# Side-chain substitutions in a nanobody against a nuclear transport factor 2 family protein

The target, a nuclear transport factor 2 family protein from Actinomycetes, presents a site where aliphatic side chains on helices, strands and loops lie among amides and charged groups. A nanobody (VHH) must cover the nonpolar surface while compensating the polar groups that it removes from water.

Target sequence: MDGSEQANTFFKISQLYARQTQAIDEGDIAQYSNTFALQAVIVNTANNSRLIGRDTIHSVAMDNFVARKAIRLQSRHFMFTPLIRYLDNGLIGASSRVLIMQILRHGFASILASVICDDIIVCGAGHEPTIQFRTISLSG

Starting nanobody sequence: QVQLVESGGGLVQAGGSLRLSCAASGSIFSRLAMGWYRQAPGKQRELVAAISPDGDAYYADSVKGRFTLSRDNAKNTVYLQMNSLKPEDTAVYYCNVPGMGGYWGQGTQVTVSS

The predicted pose of the binder on its target:
Amino acid sequence: MDGSEQANTFFKISQLYARQTQAIDEGDIAQYSNTFALQAVIVNTANNSRLIGRDTIHSVAMDNFVARKAIRLQSRHFMFTPLIRYLDNGLIGASSRVLIMQILRHGFASILASVICDDIIVCGAGHEPTIQFRTISLSG
Amino acid sequence: QVQLVESGGGLVQAGGSLRLSCAASGSIFSRLAMGWYRQAPGKQRELVAAISPDGDAYYADSVKGRFTLSRDNAKNTVYLQMNSLKPEDTAVYYCNVPGMGGYWGQGTQVTVSS
Repeated sequence: MDGSEQANTFFKISQLYARQTQAIDEGDIAQYSNTFALQAVIVNTANNSRLIGRDTIHSVAMDNFVARKAIRLQSRHFMFTPLIRYLDNGLIGASSRVLIMQILRHGFASILASVICDDIIVCGAGHEPTIQFRTISLSG
Repeated sequence: QVQLVESGGGLVQAGGSLRLSCAASGSIFSRLAMGWYRQAPGKQRELVAAISPDGDAYYADSVKGRFTLSRDNAKNTVYLQMNSLKPEDTAVYYCNVPGMGGYWGQGTQVTVSS
């Protein structure tokens, strides 16, 4: 893969994360879930939970958004520049730190968590990248 | 780790009461919003009640006046007091952290017999 192709791939993945984090925070759950492959898996190592499939990812995200709206809580996901690895089978590994904040009524903001997302991404030529597998870990 | 553990479910006659607990482990509890959901067989999961870190509470219309949320930050625990239970309250009840996706408890069964 030449440097121009690597730069383009990095741009696509950065845009994927921008769309994903804005979508989950703004309640565009369809846009959020479409950043995952149809059979994607999310594993959260902090509580050993596993979400299997885009439909499940969508359903959980919707439930969380409904609750946040009901209690007038906003979330902000700040996803930092991913560290990218090119895997042997044409897949891409991406490791990112994510800061999750909440914003309460009257604008008070606090940090809820610092996590690491380790993603396996399918990024084919001419196609939008999608996350096939995500592992979430607490970073401290 | 952050883990959620529900407890307090069981079998109760219509008109009875149960108190559910959701205990969170981990160092970040005191500023968490907490929510309770329920899912009956063959139905979609629904939000029952939620509480913000500063005490704003939401209740679904189907439970308003019968269910009460409270939190004890010293014990990292949210309680759902369920009074005047009806057979339609039968479900698995789950707690969750709405501000942080993927932090769900394992669920506790509530069964209300007529």

All structures and outcomes here are computed predictions, and none is an experimental measurement. Numbering is sequential along each chain and follows no antibody scheme. Target residues are always called such; all others belong to the nanobody. Each step modifies the working design, the best so far, and is compared with it.

## Step 1. Positions 101 and 103

In CDR3, G to E at position 101 and Y to N at position 103 leave the ranking about the same. G101 only grazes target N64, whereas E101 hydrogen-bonds to it, forms a salt bridge with target R68 and rests against target I24. N103 turns a marginal contact with target N47 into a hydrogen bond. The cost of desolvating these polar groups may cancel their gains, and the starting sequence remains the working design.

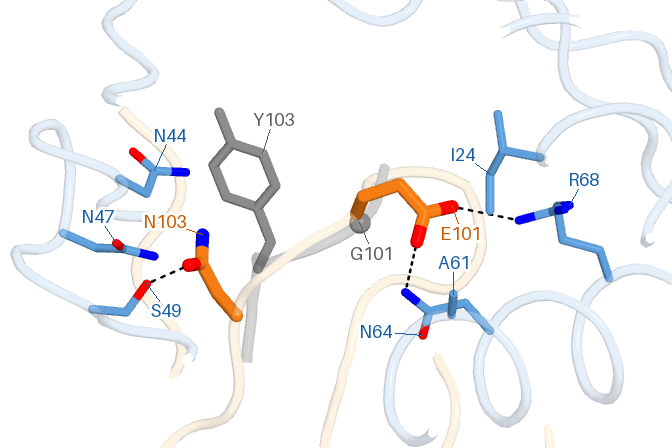
G to E at position 101 and Y to N at position 103, with old side chains gray, new ones orange and target residues, including I24, N47, N64 and R68, blue. The close-ups each come from a single predicted structure, whose polar contacts are dashed; a bond that most other predictions lack is treated as absent in the text.

## Step 2. Positions 53 and 58

The CDR2 pair of P to Y at position 53 and Y to W at position 58 ranks worse. Y53 keeps the proline's contact with target L104 and adds a hydrogen bond to the backbone of target R105, while W58 still lies on target A70. However, S52 loses target I71, suggesting that the larger rings disturb how the loop sits.

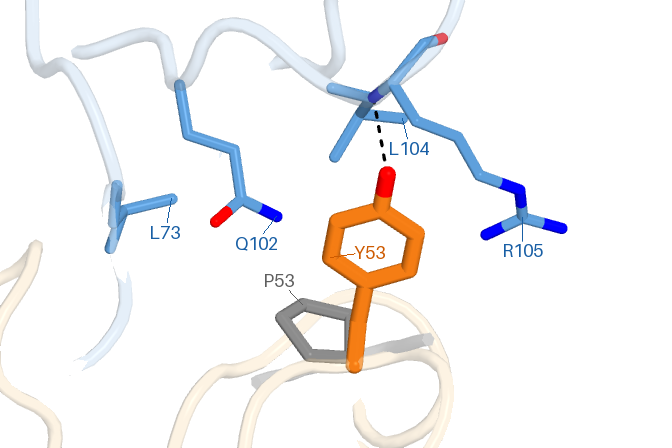
P to Y at position 53, with target L73, Q102, L104 and R105.

## Step 3. Positions 31 and 53

R to K at position 31, in CDR1, with P to V at position 53 is computed to be unfavorable. Lysine preserves both the charge and the main-chain hydrogen bond to target Q102. Valine gives up the proline's packing against target L104 and only brushes target Q102, a plausible source of the decline.

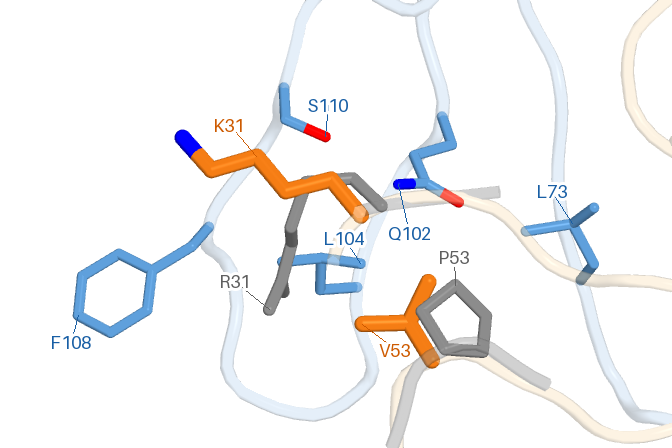
R to K at position 31 and P to V at position 53, near target Q102, L104 and F108.

## Step 4. Positions 99 and 100

With G to Q at position 99 and M to P at position 100, both in CDR3, the rank is essentially unchanged. Q99 packs against target L73 and L112, which glycine scarcely reaches, and hydrogen-bonds to target Q102. P100 exchanges the methionine's contact with target L112 for target H77 and I100. The contacts do not explain why no benefit follows, and neither substitution is kept.

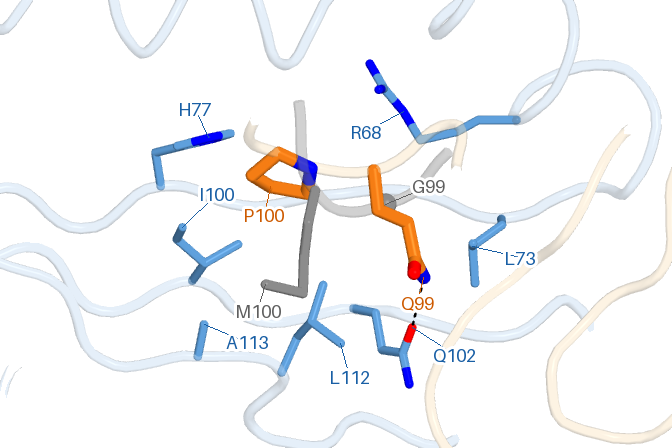
G to Q at position 99 and M to P at position 100, among target L73, H77, I100, Q102 and L112.

## Step 5. Positions 52 and 103

S to W at position 52, in CDR2, together with Y to N at position 103 ranks far worse. The variant cannot be placed reliably on the target, so its contacts are unknown. In the working design the small S52 sits against target I71, where an indole may not fit. The tolerance of N103 in step 1 also casts suspicion on the tryptophan.

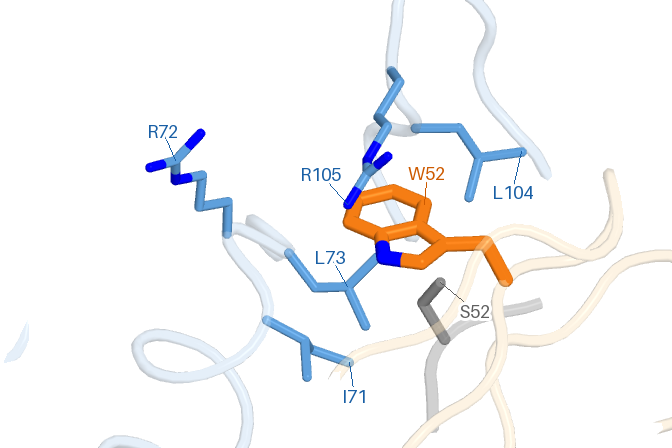
S to W at position 52, with target I71, R72 and L73.

## Step 6. Positions 28 and 98

The variant carrying I to Q at position 28, in CDR1, and P to N at position 98, in CDR3, ranks worse. I28 skims target L112, but Q28 finds no stable partner. N98 makes a main-chain hydrogen bond to target Q102 in place of the proline's packing on target A67. The nanobody shifts, breaking the hydrogen bond from framework Y37 and the salt bridge from framework R45 to target D63. Proline's rigidity may help maintain the original orientation.

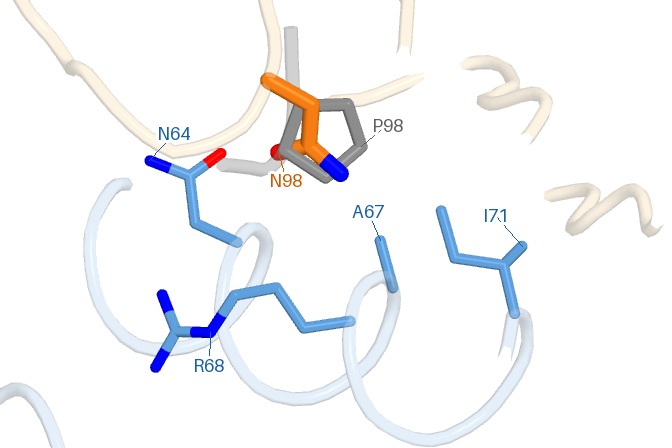
P to N at position 98, with target N64, A67, R68 and I71.

## Step 7. Positions 31 and 58

R to L at position 31 and Y to L at position 58 are computed to be strongly unfavorable, and no dependable binding geometry emerges. Beforehand, the R31 backbone bonds to target Q102 and Y58 covers target A70. Losing either a charged side chain or a flat ring could matter, but the cause is unresolved.

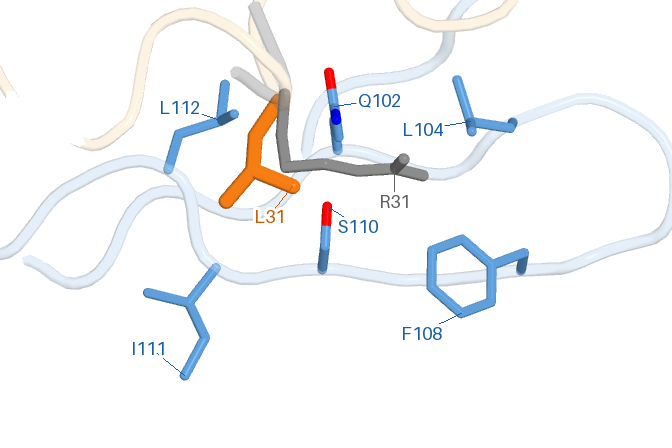
R to L at position 31, with the variant superimposed on the earlier design's pose near target Q102, L104 and L112.

## Step 8. Positions 28 and 51

I to V at position 28 and I to L at position 51, in CDR2, make little difference to the ranking. V28 loses a faint contact with target L112, and L51 stays at the fringe of target I71. Such conservative, peripheral changes probably alter little buried surface. The working design is still the starting sequence.

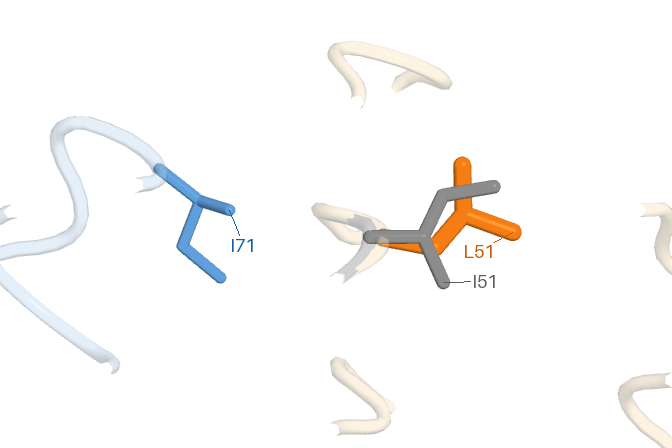
I to L at position 51, beside target I71.

## Step 9. Positions 53 and 102

Combining P to Y at position 53 with G to S at position 102, in CDR3, gives a design that ranks worse. Y53 meets target L104 as proline does. S102 trades glancing contacts with target N47, S49 and N64 for equally slight ones with target Y32, L51 and V60. The contacts offer no clear explanation, although the parallel with step 2 suggests that tyrosine suits position 53 poorly.

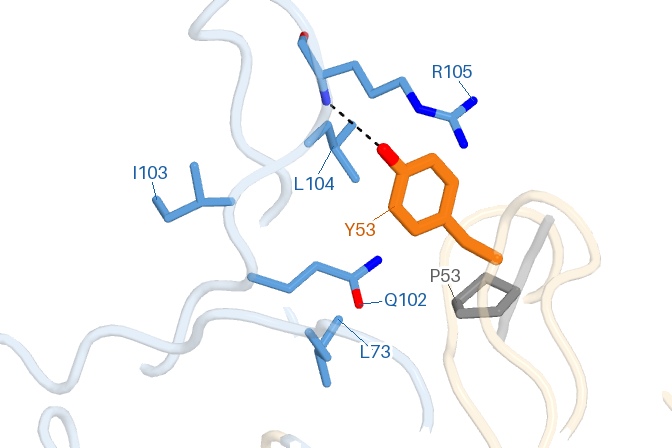
P to Y at position 53, near target Q102, I103, L104 and R105.

## Step 10. Positions 56 and 99

D to E at position 56, in CDR2, with G to Q at position 99 ranks better, and both enter the working design. D56 pairs only with target R105. Glutamate, a methylene longer, forms salt bridges with target R72 and R105 and lies against target I71. Q99 again fills the space beside target L73 and L112 and bonds to target Q102.

Nearby, D54 gains a salt bridge with target R105, and R31 bonds to the backbone of target L112. The contrast with step 4 could reflect either the added glutamate or the retained M100.

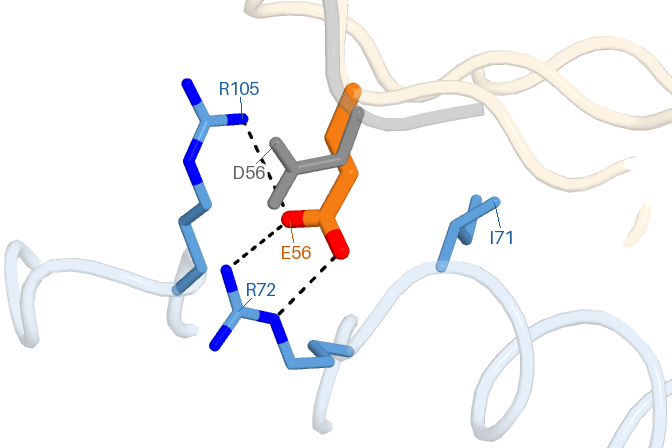
D to E at position 56, with target I71, R72 and R105.

## Step 11. Positions 58 and 98

Y to P at position 58 and P to V at position 98 are computed to be unfavorable. P58 keeps target A70 and adds target I71, while V98 keeps target A67 and adds target R68. Yet E56 loses its packing against target I71, and Q99 against target L73. Adding or removing a proline changes backbone constraints, which may displace these neighbors.

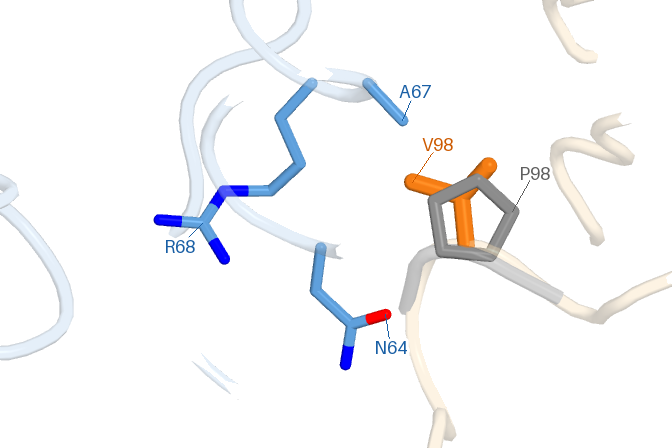
P to V at position 98, with target N64, A67 and R68.

## Step 12. Positions 32 and 53

After L to I at position 32, in CDR1, and P to L at position 53, the variant ranks about level with the working design and is not adopted. I32, like leucine, hardly reaches target L112. L53 holds target L104 and swaps target L73 for target Q102. Proline thus appears replaceable here by an aliphatic side chain that preserves packing on target L104.

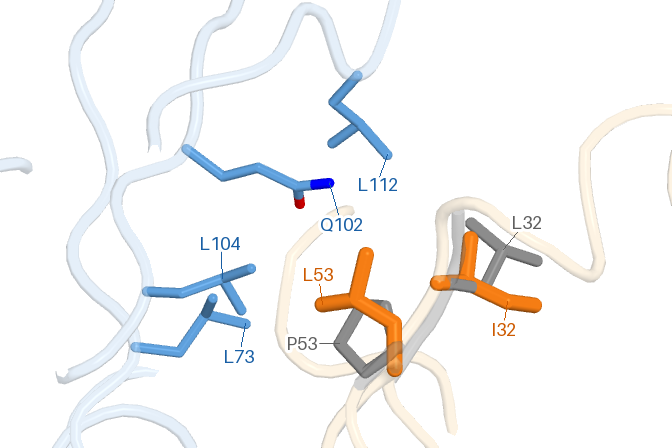
P to L at position 53 and L to I at position 32, with target L73, Q102, L104 and L112.

## Step 13. Positions 99 and 103

Q to R at position 99 with Y to T at position 103 ranks worse. Arginine forfeits the glutamine's contacts with target L73, L112 and Q102, making only a main-chain hydrogen bond to target N64. T103 meets target S49, whereas Y103 by now rests on target N47. Hydrogen bonds from V2 to target A46 and from R31 to target L112 also disappear. A long, charged side chain may fit poorly beside the target leucines, though threonine could share responsibility.

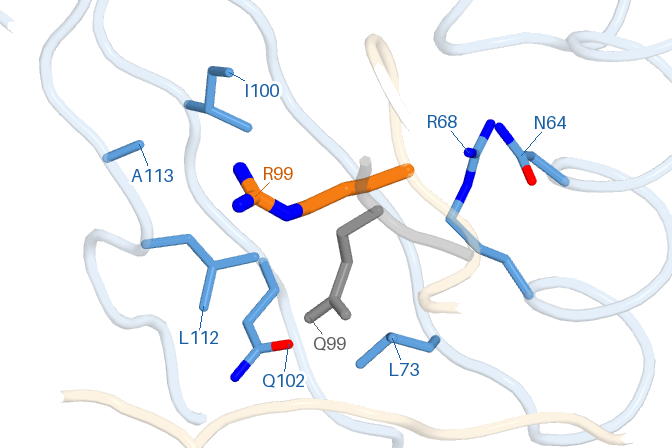
Q to R at position 99, among target N64, R68, L73, Q102 and L112.

## Step 14. Positions 58 and 101

Y to H at position 58 and G to L at position 101 are computed to be favorable and are carried forward. Histidine keeps a flat ring on target A70. Where glycine makes only passing contacts, L101 nestles against target Y32, L51, V60 and A61, and its backbone bonds to target N44. New main-chain hydrogen bonds also link M100 to target N64, and G102 to target N47 and S49.

Burying leucine in this nonpolar patch plausibly seats CDR3, consistent with the lack of benefit from glutamate in step 1. Its effect is not separated from that of histidine.

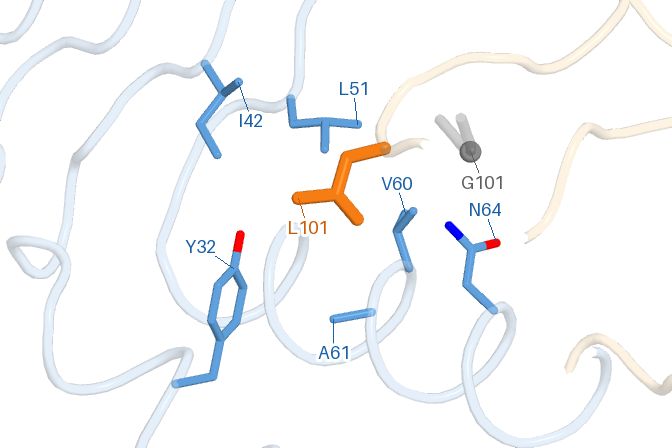
G to L at position 101, with target Y32, L51, V60 and A61.

## Step 15. Positions 32 and 52

With L to F at position 32 and S to T at position 52, the variant ranks better and becomes the working design. The phenyl ring packs against target L112, which leucine only approaches. T52 stays on target I71 and adds just a methyl group, far less bulk than the tryptophan of step 5. Elsewhere, M100 gains target A113 and L47 gains target V66, while P53 loses target L73 and Y103 loses target N47. A closer nonpolar fit is the likely benefit, from either substitution or both.

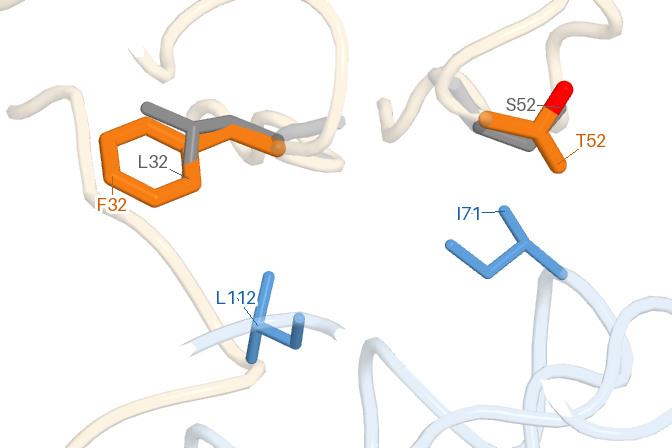
S to T at position 52 and L to F at position 32, with target I71 and L112.

## Step 16. Positions 33 and 98

A to L at position 33, in CDR1, with P to L at position 98 ranks far worse and is discarded. Unlike alanine, L33 packs against target L73 and L112. L98 retains the main-chain bond to target R68 but loses the proline's packing on target N64 and A67. The nanobody moves, pulling R31 from target Q102 and both R31 and F32 from target L112. Crowding at position 33, loss of the proline's constraint, or both may drive the movement.

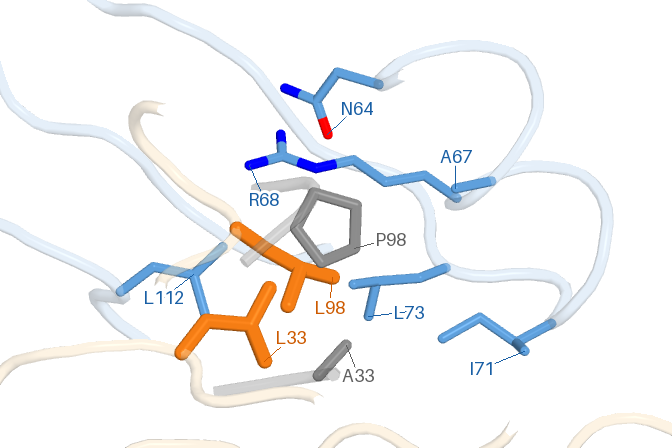
P to L at position 98 and A to L at position 33, near target N64, A67, R68, L73 and L112.

## The final design

The best design is that of step 15, which ranks far better than the start and has a confidently predicted interface. It carries F32, T52, E56, H58, Q99 and L101.

Final sequence: QVQLVESGGGLVQAGGSLRLSCAASGSIFSRFAMGWYRQAPGKQRELVAAITPDGEAHYADSVKGRFTLSRDNAKNTVYLQMNSLKPEDTAVYYCNVPQMLGYWGQGTQVTVSS

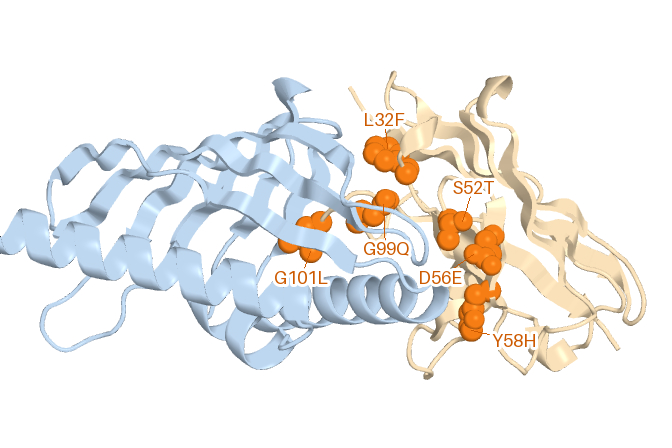
The whole final complex, with the target pale blue, the nanobody pale orange and side chains that differ from the start as orange spheres.

## What the target wants from a binder

Because the substitutions come in pairs, preferences at single positions are inferences. In CDR3, the predictions favor proline at 98 against target N64 and A67, and a neutral amide at 99 that spans target L73 and L112 and bonds to target Q102. They also favor an aliphatic side chain at 101 against target L51, V60 and A61, while M100 covers target I100, L112 and A113.

In the other loops, they favor an aromatic ring at 32 on target L112, a small residue at 52 on target I71, and proline or leucine at 53 on target L104. Glutamate at 56 pairs with target R105, and a compact ring at 58 covers target A70. The R31 backbone bond to target Q102 and the grip of Y37 and R45 on target D63 are present in both the starting and final models.

The predictions disfavor variants that replace P98 or introduce tryptophan at 52, tyrosine or valine at 53, arginine at 99, or leucine at 31 or 33, as well as those with tryptophan, leucine or proline at 58. Overall, they favor side chains that reach nearby target surface while leaving the nanobody's orientation intact.